Side-chain replacements in a minibinder against proline iminopeptidase

The target is a bacterial proline iminopeptidase.

Target sequence: MFAGIEPYTSGFLSVGEGNEIYWEVSGNPKGKPALYLHGGPGGGISGGYRKHFDPAKFMIVSFEQRGCGRSRPGVGDADFDLSTNTTQHLIADIEKLREHLGVKDWLLYGASWGTTLALAYAIAHPDRVRGIILAAVTTTSAEDVKWLVEDMGRIFPEAWEKFAQASGAQTGERIIDAYYRKLISFDKAVRDQAALDWCAWEDVHISLKPDYQPDPMFKDLKFAVPFATLVVHYWRSAAFLGDSIRKDLGRITHIPAVLIHGRRDISSPMSTPYQLHKAWPGSKFVVIEEEGHGGKIMGNEISKAVTLLTIN

Starting binder sequence: MEKVDKEEARNAIISLNGYKAAVGPSDPELFAEIARKRELAKAVLKGKAENPKELLKEIISFVPSQ

This is the structural model for those sequences.
């Protein structure tokens, strides 16, 4: 991995429906374009993604997806409109950013939720994608959501029972829909507690690694409320994608890809990237036995994948 | 303008945003009605509503209980 760098330029881009997205560019303005898609949804950017790219060779781009980070409006702002926060709106935002920066095509790097967005974007715009790196892979399918919210209670029964009871789910109601109802309550204390309960569950299932430490951001309401709200909004609707990633994968199987996944990642079951790899003959599948939802070895494998996919 | 009315207006806007998103394009008349209620709640927040407490009460009754 390369030394940390700061962006040489950044700004805000009006993308429609009253939204401005924060974007940043690092490295070489004349380098090969690369786009990082952050996780969550609602996670925002940290600078760690830049270390995977040689700053002499790459024009390194990222943005904060609608409703989070520095992008405006945020969850809780009077002008915020959750109904215009969908995967299709994010795909359109990526295209507006590409055009704004004068980029023809790019190498995609997606992490976690960002892998779902990378796949959906590439399927919509296969001519804009030179290569794809997916780390901690999820497709946000209804099956993946059911696994995360319901089925994992068989592995973590103590924590799951608490999570399920806190939802207040009624007979026949999905737990995730009950959390949505609480996250949009008139009562701020109800919204805040639901966000904390959701994020406590996130901390349980992210990693089977024995030395995993809880993320302190999940106890910070300024982060937890917008994060849980956006996550539940996307997950409850299968990212507004239905079955389209599985159905339409053939549109992108000609694109070189590296799928990188930790064996101890219980949030995103290994079967998801395995099935994508089987349906994607040109893809490389990298399994990391020691790690869960990210880590140092995954970081090294991402950097190797950047080098591998710059050959053309 | 009362501080409590502004807080309740913010809470109403948050709830209406979520309700609007849940309805989506599947019920265009309800979607538009939610959007109108949202603009009324924004007017309360800006101190431009004539009867802010009564308006907020109507908005709260309009959104499904939870």
């Amino acid at each position: 991995m390369f030394a940390g760098i700061e962006p040489y330029t950044s700004g805000f881009l009006s993308v429609g429906e009253g939204n401005e997205i924060y974007w940043e560019v690092s490295g070489n303005p004349k380098g090969k374009p690369a786009l990082y898609l952050h996780g969550g949804p609602g996670g925002g950017i940290s600078g760690g993604y830049r270390k995977h790219f040689d700053p002499a060779k790459f024009m390194i781009v990222s943005f904060e997806q609608r409703g989070c980070g520095r992008s405006r409006p945020g969850v809780g702002d009077a002008d915020f409109d959750l109904s215009t926060n969908t995967t299709q709106h994010l795909i359109a935002d990526i295209e507006k950013l590409r055009e704004h920066l004068g980029v023809k095509d790019w190498l995609l790097y997606g992490a976690s939720w960002g892998t779902t967005l990378a796949l959906a974007y590439a399927i919509a715009h296969p001519d804009r994608v030179r290569g794809i790196i997916l780390a901690a892979v999820t497709t946000t399918s209804a099956e993946d959501v059911k696994w995360l919210v319901e089925d994992m209670g068989r592995i973590f029964p103590e924590a799951w029972e608490k999570f399920a009871q806190a939802s207040g789910a009624q007979t026949g109601e999905r737990i995730i829909d009950a959390y949505y109802r609480k996250l949009i309550s008139f009562d701020k204390a109800v919204r805040d507690q639901a966000a904390l309960d959701w994020c406590a569950w996130e901390d349980v299932h992210i990693s089977l690694k024995p030395d995993y430490q809880p993320d302190p951001m999940f106890k910070d309401l300024k982060f937890a409320v917008p994060f849980a709200t956006l996550v539940v909004h996307y997950w409850r609707s299968a990212a507004f994608l239905g079955d389209s990633i599985r159905k339409d994968l053939g549109r992108i199987t000609h694109i070189p890809a590296v799928l990188i996944h930790g064996r101890r990642d219980i949030s995103s079951p290994m079967s998801t990237p395995y099935q994508l790899h089987k349906a994607w003959p040109g893809s490389k599948f990298v399994v990391i036995e020691e790690e869960g939802h990210g880590g140092k070895i995954m970081g090294n494998e991402i950097s190797k994948a950047v080098t591998l996919l710059t050959i053309n | 303008m009362e501080k409590v009315d502004k807080e309740e207006a913010r809470n109403a806007i948050i709830s209406l945003n979520g309700y609007k998103a849940a309805v989506g394009p599947s019920d265009p008349e309800l979607f538009a009605e939610i959007a109108r209620k949202r603009e009324l709640a924004k007017a309360v927040l800006k101190g431009k509503a004539e009867n802010p407490k009564e308006l907020l009460k109507e908005i709260i009754s309009f959104v499904p209980s939870q």

All structures and binding effects are computed rather than measured, and may be mistaken.

The first mutant changes the binder's glutamate 8 to leucine and leucine 45 to phenylalanine. Glu8, in helix 1, has no lasting target contact, and Leu45, in helix 2, only grazes target Ala78. This variant is predicted to bind more strongly and becomes the template for further replacements. Leu8 rests on target Phe186 and Phe45 on target Ala78, although binder Ile59 and Val63 leave Phe186. Added nonpolar contact at either site may explain the gain.

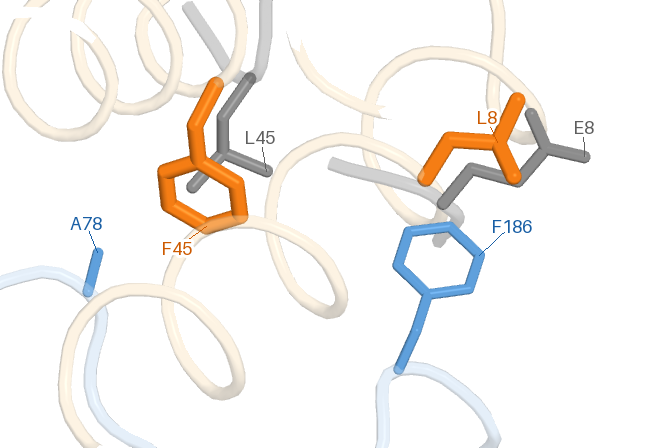
Glutamate 8 to leucine and leucine 45 to phenylalanine beside target Phe186 and Ala78, with old side chains gray, new ones orange and target residues blue. In every panel, a dashed line is a polar contact in that particular model; the text follows the consensus of the predictions, so the two can differ.

The next mutant changes asparagine 17 to aspartate and lysine 42 to glutamate. Asn17, in helix 1, lies against target Phe80 and Asp81, while Lys42, in helix 2, forms a salt bridge with target Asp79. Relative to the template, predicted binding deteriorates sharply. No reliable bound arrangement emerges, plausibly because the new carboxylates repel this acidic target loop.

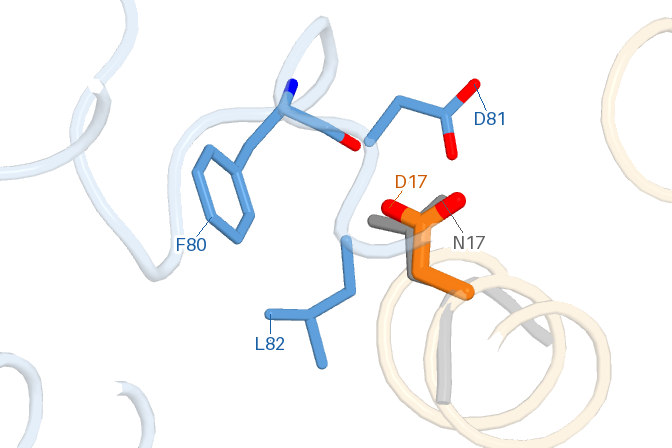
Asparagine 17 to aspartate, overlaid on the template's pose near target Phe80, Asp81 and Leu82.

In helix 1, asparagine 11 to tyrosine is paired with serine 15 to glycine. Both original residues touch target Phe186, with Asn11 hydrogen-bonding to target Arg191 and Ser15 to the backbone of target Ile184. The modelled interface is likely far worse than the template's. The binder cannot be placed with confidence; lost hydrogen bonds or a helix loosened by glycine could be responsible.

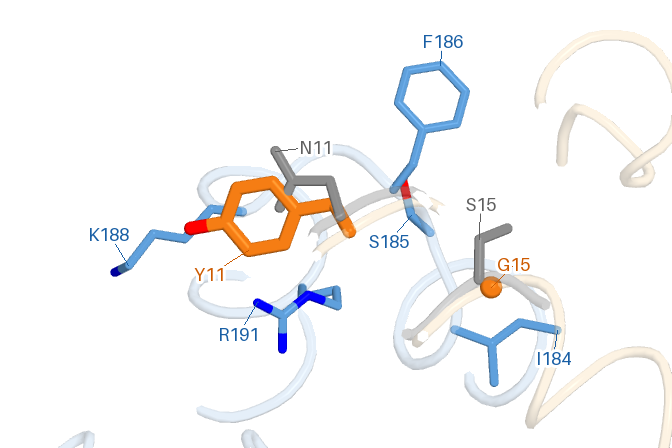
Asparagine 11 to tyrosine and serine 15 to glycine, with target Ile184, Phe186 and Arg191.

Another helix 1 mutant changes arginine 10 to glutamine and alanine 12 to asparagine. Arg10 hydrogen-bonds to the backbone of target Gly76, and Ala12 sits against target Phe186. The pair is predicted to reduce binding greatly. The new contacts are uncertain, but glutamine may fall short of the target backbone, and polar asparagine may suit the aromatic ring poorly.

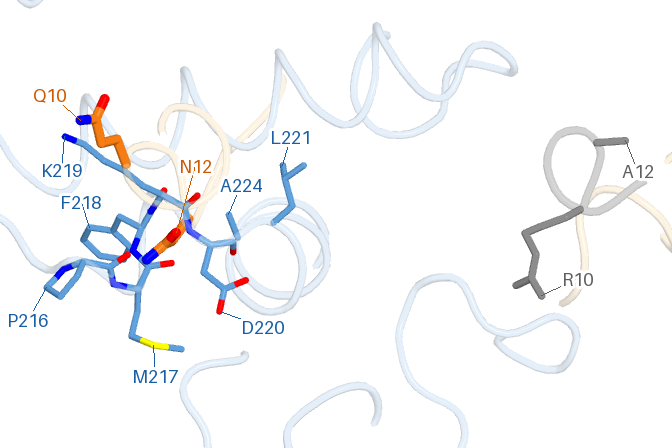
Arginine 10 to glutamine and alanine 12 to asparagine, overlaid on the template's pose, with target Pro216 through Leu221 and Ala224.

Asparagine 17 to serine comes with glutamate 50 to lysine. Asn17 contacts target Phe80 and Asp81, whereas Glu50, in a binder loop, has no stable partner on the target. The mutant is expected to bind more strongly and becomes the template. Ser17 hydrogen-bonds to the backbone of target Leu82, suggesting that a small hydroxyl fits this loop. Lys50 also lacks a stable partner, though its charge could help at a distance.

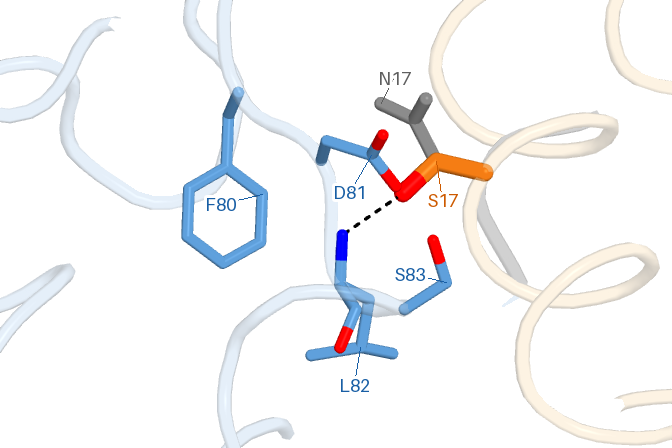
Asparagine 17 to serine beside target Phe80 through Ser83.

The following mutant returns serine 17 to asparagine and changes arginine 38 to tyrosine. Ser17 bonds to target Leu82, while Arg38, in helix 2, bonds to the backbone of target Phe80 and forms a salt bridge with target Asp81. Computed binding deteriorates relative to the template. Asn17 bonds to the backbones of target Phe80 and Leu82, and Tyr38 keeps the Phe80 bond. The missing salt bridge is a plausible cost, although the reversion may contribute.

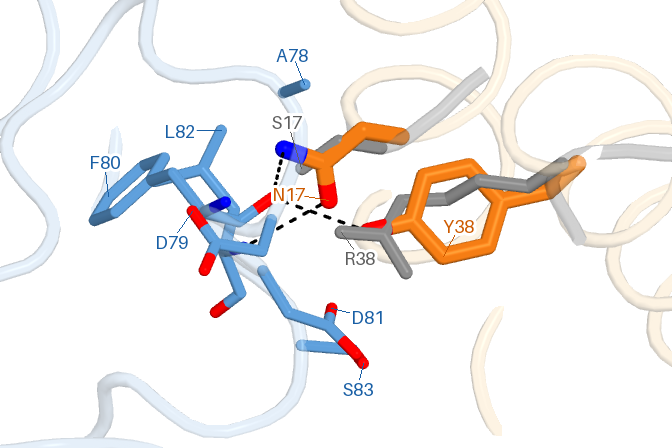
Serine 17 to asparagine and arginine 38 to tyrosine along target Ala78 through Ser83.

Lysine 46 to tyrosine, in helix 2, is combined with proline 64 to phenylalanine, in helix 3. Lys46 only brushes target Asp79, and Pro64 makes no persistent target contact. The predicted interface is likely better, and this mutant becomes the template. Tyr46 lies across target Ala78 and Asp79 and hydrogen-bonds to the latter, Phe64 meets target Phe186, and binder Tyr19 now reaches target Ile184. The new rings may help by enlarging existing contact patches, and removing proline may steady the helix.

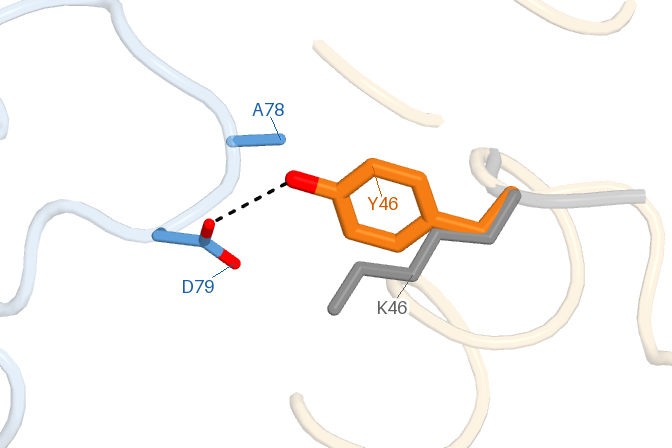
Lysine 46 to tyrosine beside target Ala78 and Asp79.

Next come serine 15 to tyrosine and valine 63 to proline. Ser15 now bonds to the backbones of target Ile184 and Phe186, and Val63, in helix 3, again touches that phenylalanine. This variant is predicted to bind less strongly than the template. Tyr15 leans on both target residues without the hydrogen bonds, Pro63 makes no lasting contact, and binder Tyr19 leaves target Ile184. The added bulk apparently fails to offset these losses.

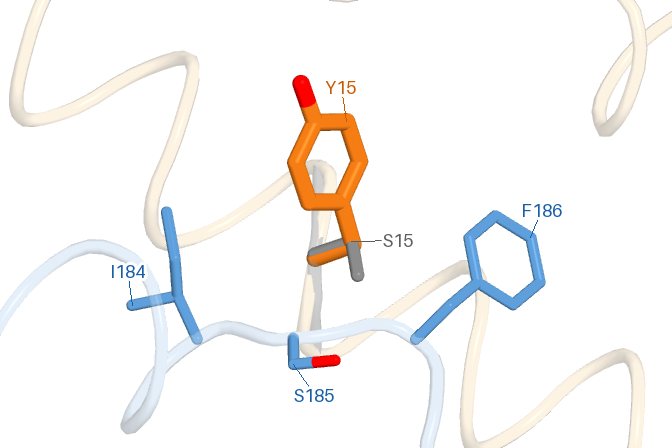
Serine 15 to tyrosine beside target Ile184, Ser185 and Phe186.

Asparagine 11 to tyrosine is then paired with serine 15 to phenylalanine. Asn11 hydrogen-bonds to target Arg191 and the Phe186 backbone, next to the backbone bonds made by Ser15. Against the template, predicted binding declines. Tyr11 rests on target Phe186 and Lys188, and Phe15 on target Ile184, which binder Tyr19 no longer touches. Ring packing seems a poor substitute for hydrogen bonds to this loop.

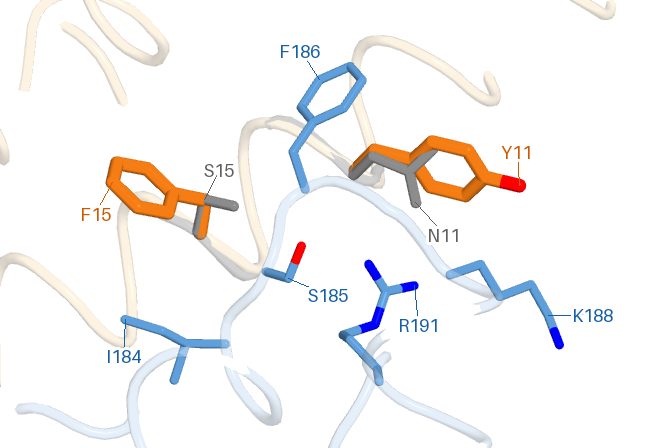
Asparagine 11 to tyrosine and serine 15 to phenylalanine, with target Ile184, Phe186, Lys188 and Arg191.

Another mutant changes serine 15 to threonine and phenylalanine 45 to leucine. Ser15 bonds to target Ile184 and Phe186, and Phe45 covers target Ala78. The modelled interface is likely about equal to that of the template, which is retained. Thr15 keeps both backbone bonds and adds one to target Ser185, suggesting that its hydroxyl can stand in for serine's. Leu45 scarcely reaches target Ala78, and binder Arg10, Lys42 and Tyr46 lose some contact, so opposing effects may cancel.

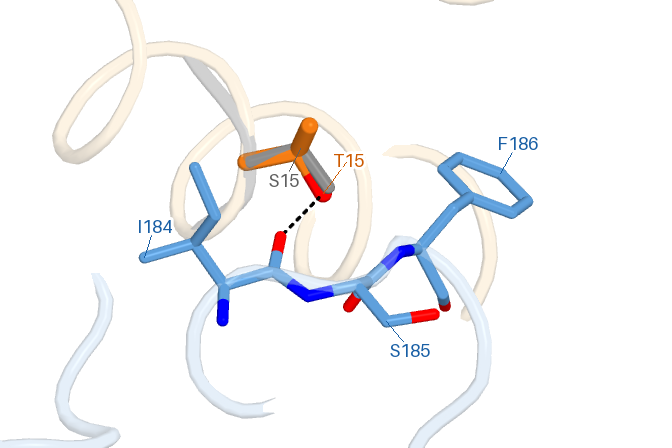
Serine 15 to threonine beside target Ile184, Ser185 and Phe186.

Tyrosine 19 to phenylalanine, in helix 1, accompanies lysine 42 to proline. Tyr19 contacts target Ile184, and Lys42 pairs with target Asp79. The prediction is a large reduction in binding, and no dependable complex emerges. Proline removes the salt bridge and may distort helix 2, making it the likelier cause, though loss of the tyrosine hydroxyl cannot be excluded.

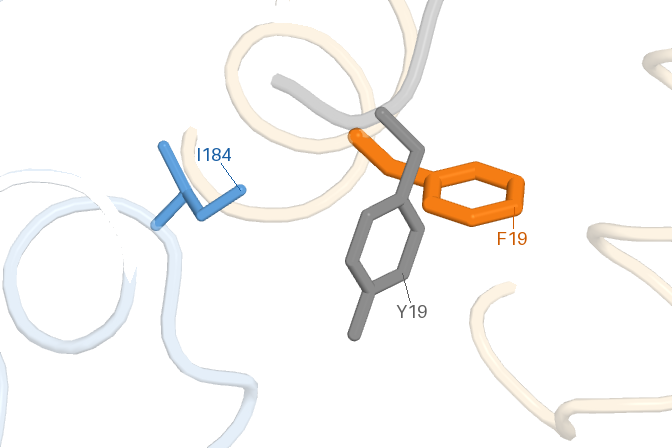
Tyrosine 19 to phenylalanine, overlaid on the template's pose beside target Ile184.

The next replacements are glycine 18 to tyrosine and arginine 38 to histidine. The Gly18 backbone, in helix 1, hydrogen-bonds to target Tyr180, while Arg38 engages target Asp79, Phe80 and Asp81. The mutant is expected to bind far less strongly than the template. Tyr18 reaches target Phe80, Leu82, Leu183, Ile184 and Thr229, but binder Ser15 loses its backbone bonds and Ala12 leaves target Phe186. His38 touches target Asp81 without arginine's polar bonds. That loss, or displacement of helix 1 by the tyrosine, may outweigh the extra packing.

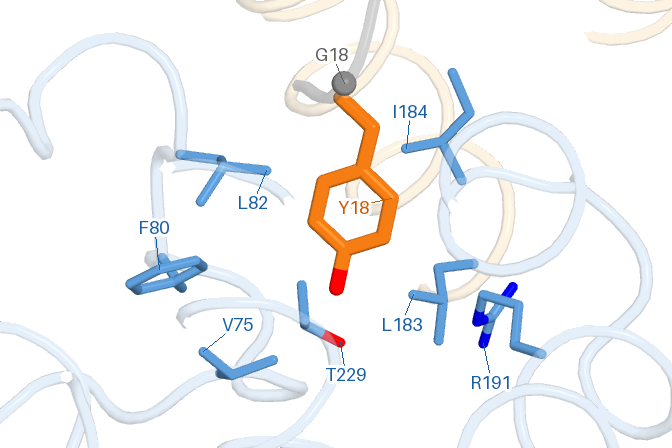
Glycine 18 to tyrosine among target Phe80, Leu82, Leu183, Ile184 and Thr229.

Asparagine 11 to serine is combined with lysine 20 to valine, both in helix 1. Asn11 bonds to target Phe186 and Arg191, while Lys20 forms a salt bridge with target Asp81 and touches target Ser83. Relative to the template, computed binding falls steeply. Ser11 keeps the Phe186 contacts and Val20 still touches Ser83, but the links to Arg191 and Asp81 vanish, as does the bond from binder Arg38 to target Asp79. The shorter side chains seem to lack the necessary reach and charge.

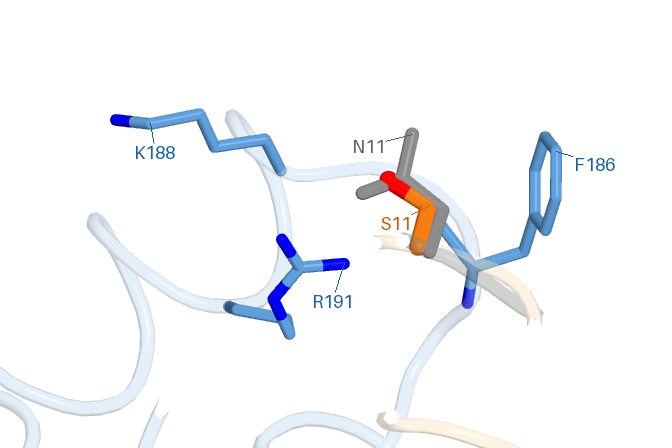
Asparagine 11 to serine beside target Phe186, Lys188 and Arg191.

A further mutant changes asparagine 11 to valine and serine 15 to methionine. Between them, the original residues hydrogen-bond to target Ile184, Phe186 and Arg191. The predicted interface is likely much worse than the template's. The binder finds no convincing position, perhaps because neither nonpolar side chain can reproduce those bonds.

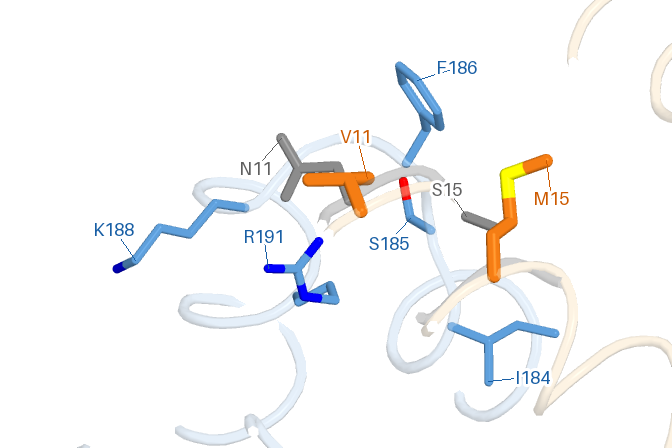
Asparagine 11 to valine and serine 15 to methionine, with target Ile184, Phe186 and Arg191.

The best design is therefore the standing template, which carries Leu8, Ser17, Phe45, Tyr46, Lys50 and Phe64. It is predicted to bind far better than the starting design, and its interface is modelled with confidence.

Final binder sequence: MEKVDKELARNAIISLSGYKAAVGPSDPELFAEIARKRELAKAVFYGKAKNPKELLKEIISFVFSQ

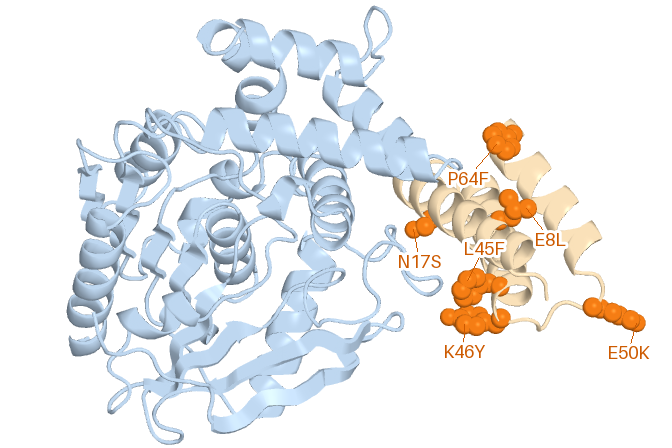
The final complex, with the target pale blue, the binder pale orange and side chains that differ from the start as orange spheres.

The predictions favor a binder that holds two target loops, although paired replacements leave each position's share an inference. Around target Phe186, they favor nonpolar side chains from binder Leu8, Ala12, Ile60, Val63 and Phe64, with Tyr19 on nearby target Ile184. Alongside this patch they prefer hydrogen bonding: asparagine at binder position 11 to reach target Arg191, and serine, or possibly threonine, at 15 to meet the target backbone.

Along the acidic target loop from Gly76 to Ser83, the predictions favor positive charge at binder positions 20, 38 and 42, backbone bonds from Arg10 and Ser17, and aromatic cover of target Ala78 from Tyr46 and, less certainly, Phe45. They disfavor acidic residues facing this loop, loss of its salt bridges, aromatic or nonpolar replacements at binder positions 11 and 15, bulk at Gly18, and proline within the contacting helices.